Minibinder design against an Azospirillum transposase DDE domain protein

The starting design is an 80-residue minibinder with three helices, set against an IS204/IS1001/IS1096/IS1165 transposase DDE domain-containing protein from Azospirillum. All structures and binding effects described here are computed, and none has been measured.

Target sequence: MPTSADTVLRLVRALPLPECAPPSVLGVDDWALRKGRSYGTILVDLKARRVVDLLPDRTAQTLTDWLNDRDTVTVIARDRSTEYARGSALGAPGAVQVADR

Starting design: QKLYEFMKAFLRISQIFGVTYDEFMKYLKYMREAVNAYEEEKEEEGEDEDEDEEERFIANLMVSIMAEIRKEMAKKKAAQ

This is the structural model for those sequences.
């Protein structure tokens, strides 16, 4: 029997997560579902090739806060976004930033 | 926002079932294409789009993709 989307959301939130190694080489990019709009940030462990988190916006502050809790990140690969550059510098000042394209 | 909450649930399922970055981006691309087609269909019909209706469409799409991920992971496990 199919259940409502809200019920599925609650059931998924209750499932146990597997333990994962903290990221050291982090990819930072945006995500969106609607054309012509960017909604947030996708964070990728580039060595493990797995998505580790999603952020609700593309601001430097949100990225800074995320990085402050994680001192394992030594390399950040990002686009030329000034917000990601600032967030990376503030949240992980010791990390090497690699700006592609 | 409500859409972000559904995206976090999608990510959680992806993490539980070991979906790779490349696979995650493939599902995301599919979701974008389905949402774009839905929005174009509503514009062509001349209807004003209800934000609650679109959120329900996206949520149901995500539930369908989560079920597909579960099926694909079951096939991988059976093949081991």

Binder helix 1 makes most of the contacts, lying between a target helix (A5 to R13) and a target strand (V51 to L55). Helix 2 runs from target R49, I42 and V44 across to the L33 to K35 loop, and helix 3 adds a salt bridge to target R34. Each trial alters the reference, meaning the best design so far, and is compared with it. Changed positions are always the binder's.

Trial 1. Changing L to H at position 3 and D to L at position 22 is predicted to boost binding. In helix 1, L3 only grazes target L33, whereas H3 rests against L33 and R34 and hydrogen-bonds to R34. In helix 2, D22 gives up a salt bridge with target R49, and L22 finds no lasting partner. The polar ring at position 3 is the likelier source of the gain, though neither change is tested alone. Both enter the reference.

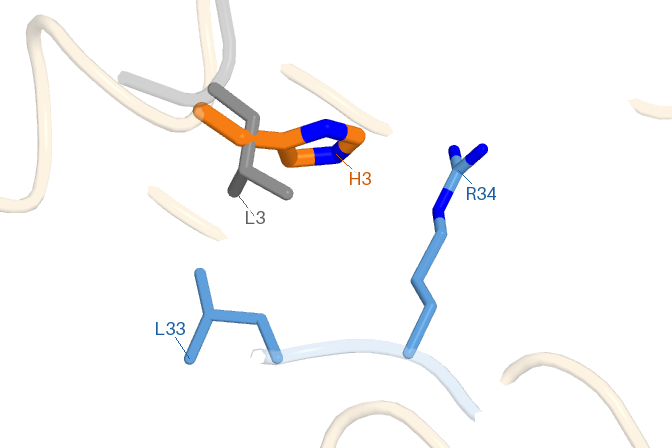
L to H at position 3 beside target L33 and R34, with the old side chain gray, the new one orange and target residues blue. The close-ups each come from a single predicted structure, whose polar contacts are dashed; a bond that most other predictions lack is treated as absent in the text.

Trial 2. With Y to D at position 21 and M to Y at position 31, both in helix 2, computed binding goes down. D21 keeps the tyrosine's contact with target V44 and its backbone hydrogen bond to R49, and adds a salt bridge to R49. Y31 meets target L33 as methionine does. Elsewhere, binder M7 loses target L54 and binder H3 loses R34. An aspartate may be a poor substitute for a ring beside the nonpolar V44, but the two changes cannot be separated. Neither is kept.

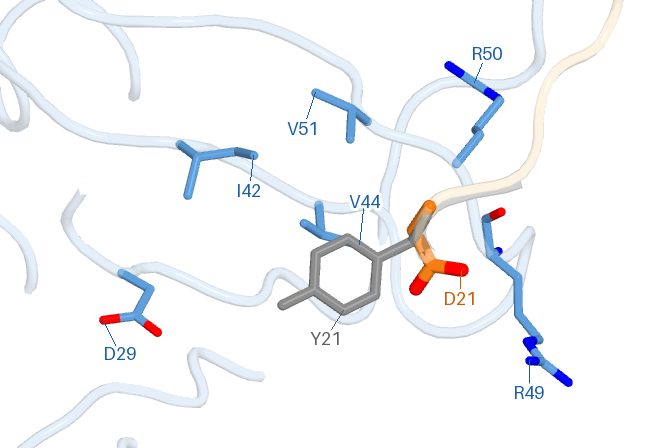
Y to D at position 21, with target D29, V44, R49 and R50.

Trial 3. L to Y at position 28, in helix 2, is predicted to be advantageous. The leucine hardly reaches target W31, A32 and L33. The tyrosine lies against W31 and L33 and hydrogen-bonds to the backbone of A32, suggesting that a longer, polar-tipped ring suits this gap. Binder H3 also gains target W31 and binder Y21 gains a hydrogen bond to target D29, although binder F24 loses some packing. Y28 joins the reference.

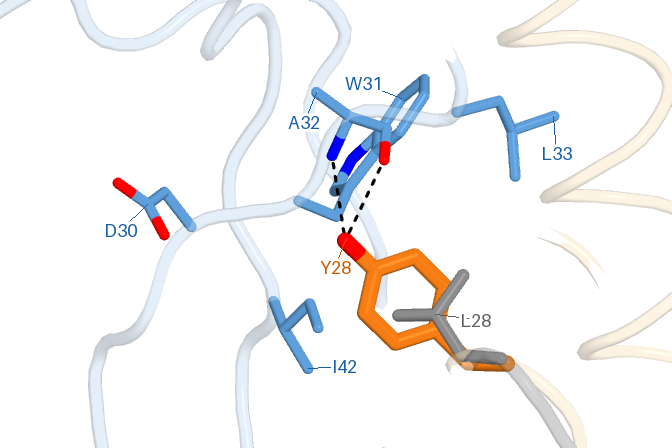
L to Y at position 28, with target W31, A32 and L33.

Trial 4. I to Q at position 16, in helix 1, is predicted to be tolerated. The isoleucine sits against target L15, while the glutamine only brushes P16 and P18. This nonpolar contact at the edge of the site appears to contribute little. The reference keeps I16.

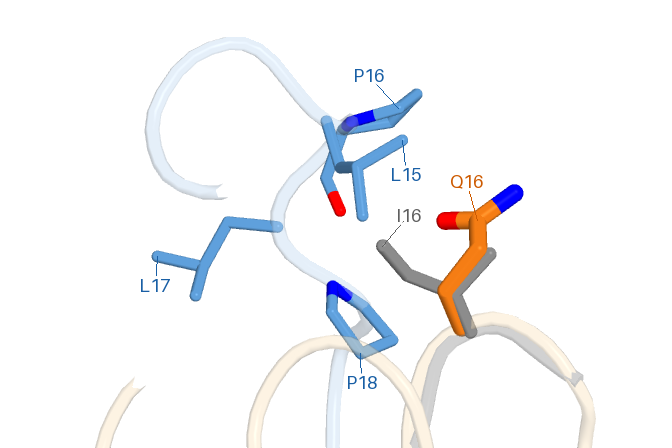
I to Q at position 16, with target L15, P16 and P18.

Trial 5. F to Y at position 6 and K to P at position 8, both in helix 1, are predicted to diminish binding sharply. F6 covers target A5 and L9, but Y6 retains only L9. P8 loses the lysine's salt bridge to target D53 and most of its contact with L54, and binder Y4 loses its hydrogen bond to the L54 backbone. Proline lacks the amide hydrogen a helix needs, so it may disturb this central helix, though the added hydroxyl at position 6 could also contribute. Both changes are dropped.

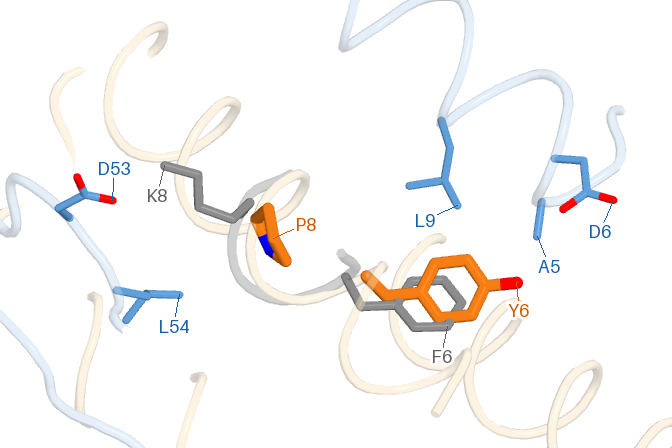
F to Y at position 6 and K to P at position 8, with target A5, L9, D53 and L54.

Trial 6. Computed binding goes down for F to S at position 6. Serine loses target A5 and scarcely reaches L9. Since this change comes alone, it shows that the phenylalanine matters in the model, probably because a small polar side chain leaves this nonpolar face of the target helix uncovered. F6 stays.

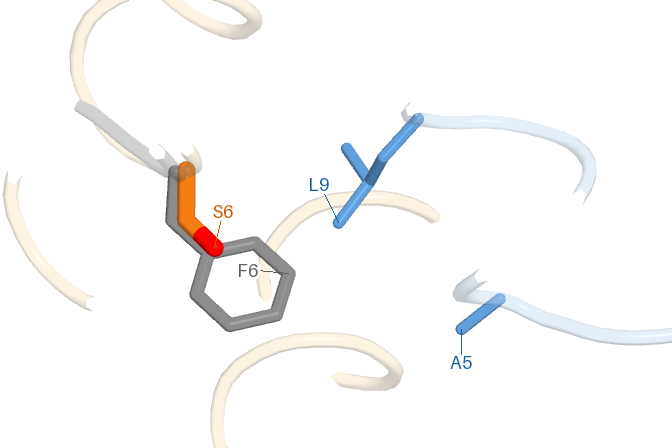
F to S at position 6, with target A5 and L9.

Trial 7. Y to R at position 4 together with V to G at position 19 is predicted to be severely damaging. In helix 1, Y4 touches target W31, L54, L55 and P56 and hydrogen-bonds to the L54 backbone. R4 keeps only W31 and P56. Position 19, in a loop, skims target R50 either way. Losing the ring from a largely nonpolar patch is a plausible cause, although glycine may also loosen the loop. The reference is unchanged.

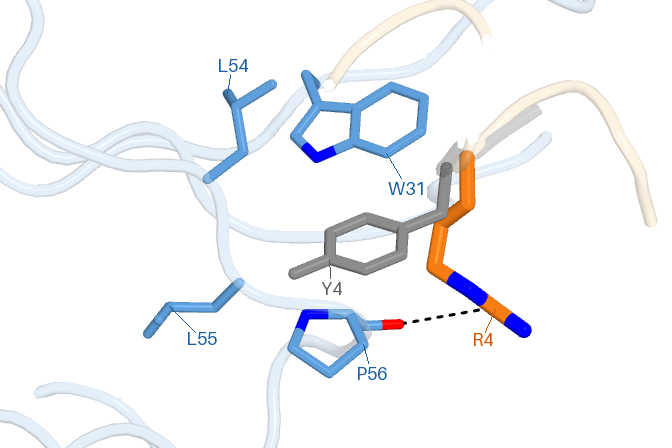
Y to R at position 4, with target W31, L54, L55 and P56.

Trial 8. After Y to F at position 21 and A to Q at position 59, computed binding goes down steeply. F21 keeps the contacts with target V44, R49 and R50 and adds V51, but has no hydroxyl to bond with D29. In helix 3, A59 fits against target A5 and V8, while the larger Q59 meets L9 instead. Binder K2 and E5 lose their salt bridges to the same target helix, so crowding there may matter alongside the missing hydroxyl. Neither change is adopted.

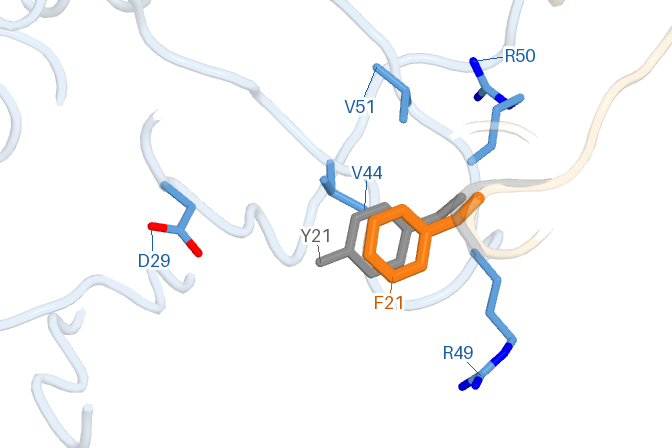
Y to F at position 21, with target D29, V44, R49 and V51.

Trial 9. K to H at position 8 and M to L at position 62 leave computed binding about level. H8 replaces the salt bridge to target D53 with a hydrogen bond and lets go of L54. In helix 3, L62 loses the methionine's contact with target V8. A polar partner for D53 seems sufficient, which suggests that the lost salt bridge alone does not explain trial 5. The reference retains K8 and M62.

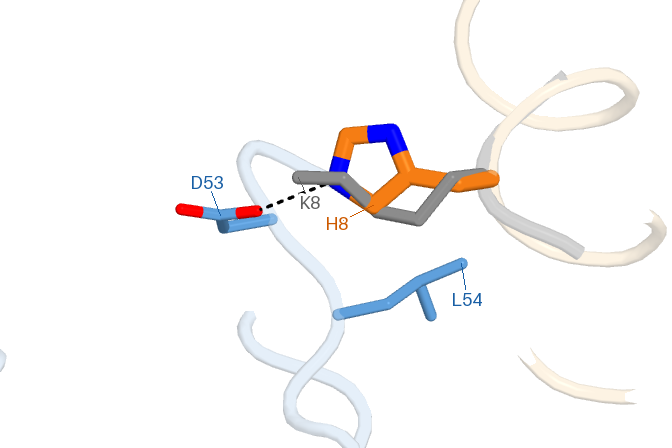
K to H at position 8, with target D53 and L54.

Trial 10. The pair I to V at position 16 and N to Y at position 60 is predicted to be tolerated. The shorter valine still reaches target L15. Position 60, in helix 3, has only glancing contact with the start of the target chain, at T3 before and at M1 and P2 afterwards. Both positions look peripheral, and neither change is carried forward.

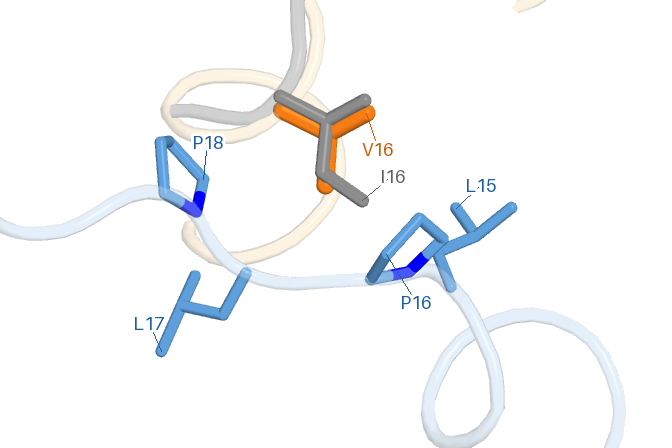
I to V at position 16, with target L15, P16 and L17.

Trial 11. A large drop in computed binding follows F to M at position 6 and F to M at position 24. M6 holds target A5 but loses L9, while M24, in helix 2, meets target V51 as the phenylalanine does. Binder K2 also loses its salt bridge to target D6. Flexible methionines may fill these places less well than flat rings, and position 24 may help support the binder's own fold. The cost cannot be assigned to either, and both phenylalanines remain.

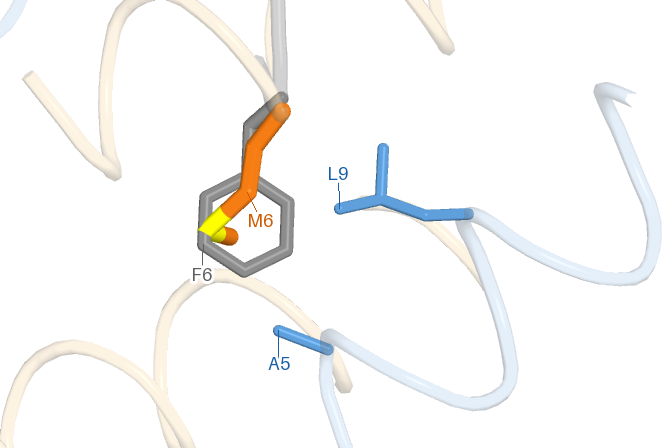
F to M at position 6, with target A5 and L9.

Trial 12. L to I at position 11 and R to Y at position 12, both in helix 1, are predicted to diminish binding greatly. I11 keeps target V51 and L54 but loses D53. R12 hydrogen-bonds to the backbone of target V12, R13 and L15, whereas Y12 keeps only the bond to L15. Arginine is well suited to the exposed carbonyls at the end of a helix, which a single hydroxyl cannot serve as fully. The beta-branched isoleucine may also fit helix 1 less well. Both changes are set aside.

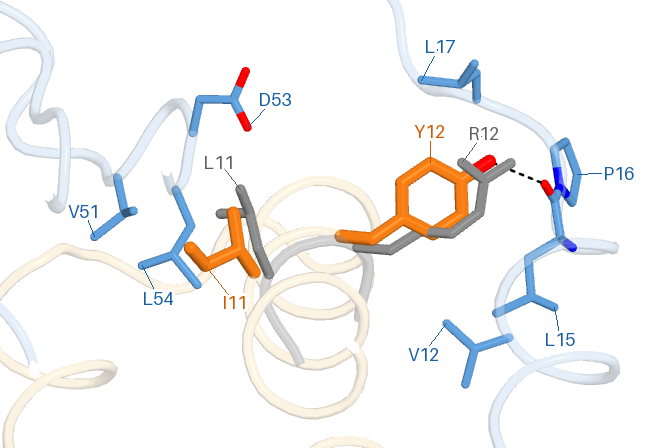
L to I at position 11 and R to Y at position 12, with target V12, L15, V51, D53 and L54.

Trial 13. With Y to L at position 28 and M to L at position 62, computed binding holds roughly steady. The restored leucine loses the hydrogen bond to target A32 and most contact with W31 and L33, and L62 draws away from target V8. The contacts do not explain why undoing trial 3 costs so little here, so the benefit of Y28 is less certain than it first seems. The reference keeps Y28 and M62.

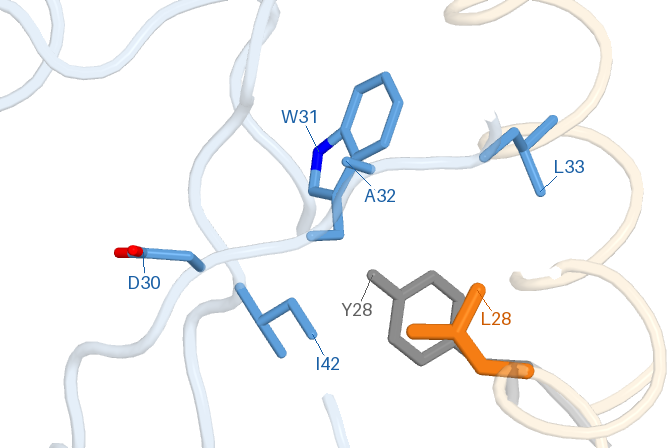
Y to L at position 28, with target W31, A32 and L33.

Trial 14. R to Q at position 56, in helix 3, is predicted to be neutral. The arginine merely skims target T3, while the glutamine touches S4 and hydrogen-bonds to the backbone of T3 and A5. These bonds lie near the target's chain end, where they may do little more than replace bonds to water. R56 stays.

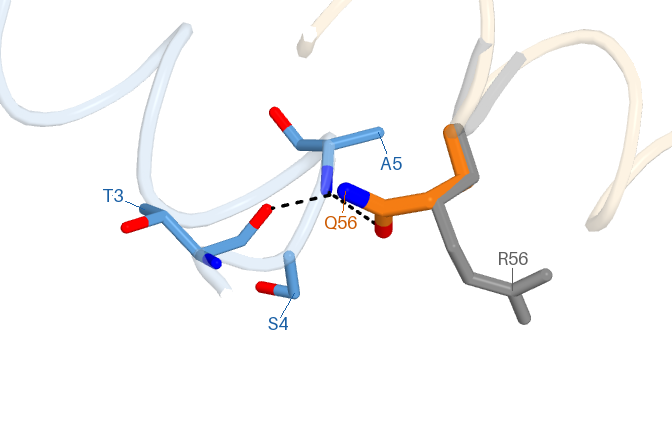
R to Q at position 56, with target T3, S4 and A5.

Trial 15. Y to R at position 4 with R to K at position 12 is predicted to be damaging. R4 again loses target L54 and L55, this time bonding to the P56 backbone. K12 keeps hydrogen bonds to the backbone of target R13 and L15 but loses the one to V12. The decline is smaller than in trial 7 or 12, consistent with lysine partly standing in for arginine, though the accompanying changes differ. Neither change is kept.

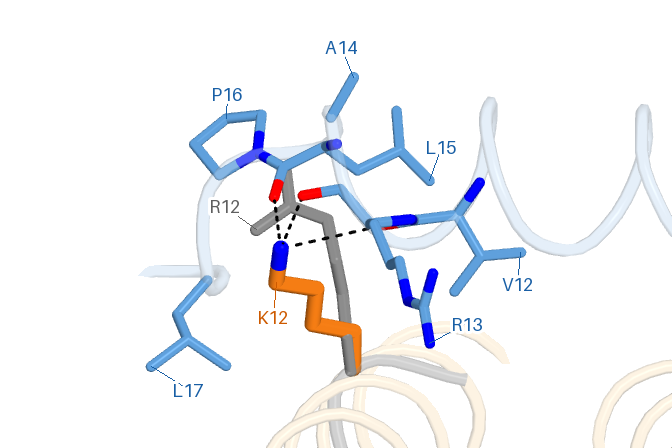
R to K at position 12, with target V12, R13, L15 and L17.

Trial 16. Computed binding goes up with E to A at position 39 and E to V at position 49. In the reference, E39 in helix 2 has little contact with target R34, and E49 in the following loop forms a salt bridge with it. A39 and V49 both settle against R34, as do binder V35 and N36, and N36 gains a hydrogen bond to the target L33 backbone. Small nonpolar side chains may enclose the arginine's long stem while binder E54 pairs with its charge. Both changes enter the reference and share the credit.

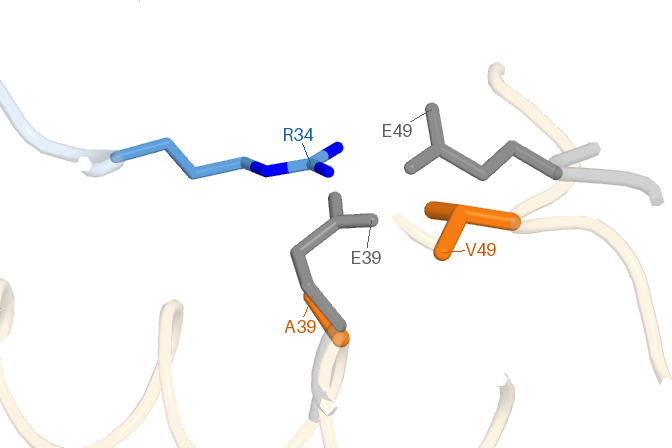
E to A at position 39 and E to V at position 49, with target R34.

Trial 17. I to L at position 13, in helix 1, makes no clear difference to computed binding. Both side chains rest on target V12, which seems to accept either shape of nonpolar partner. I13 is retained.

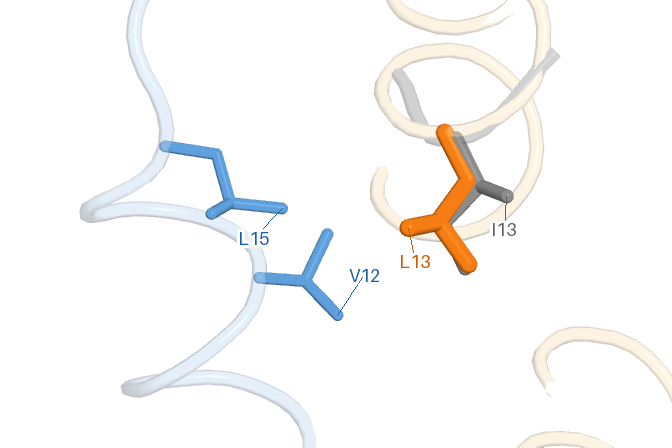
I to L at position 13, with target V12 and L15.

The best design is the reference from trial 16, which carries H3, L22, Y28, A39 and V49. Its modelled interface is confident, and its predicted binding is far better than that of the start.

Final design: QKHYEFMKAFLRISQIFGVTYLEFMKYYKYMREAVNAYAEEKEEEGEDVDEDEEERFIANLMVSIMAEIRKEMAKKKAAQ

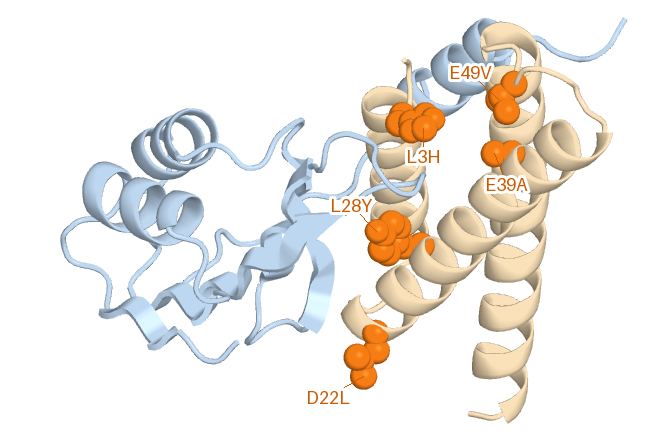
The whole final complex, with the target pale blue, the binder pale orange and the side chains that differ from the start as orange spheres.

The predictions favor an intact helix 1 at the center of the interface. They favor phenylalanine at binder position 6 over target A5 and L9, and a polar side chain at position 8 for target D53. On the evidence of paired changes, they also favor tyrosine at 4 by target L54 to P56, leucine at 11 on the target strand, and arginine at 12 for the backbone at the end of the target helix.

Beyond that core, the favored design has Y21 reaching target D29, F24 against target V51 and a small A59 against the target helix. Its gains cluster around target W31 to R34, with histidine at binder position 3, tyrosine at 28 (with some doubt), and small nonpolar residues at 39 and 49 beside R34. Binder positions 13, 16, 56, 60 and 62 accept the substitutions tried.

The predictions argue against a small polar residue at position 6 and, less directly, against proline in helix 1, charged replacements for Y4 or Y21, and bulk at position 59. Extra salt bridges or peripheral hydrogen bonds are no assurance of better computed binding at this site.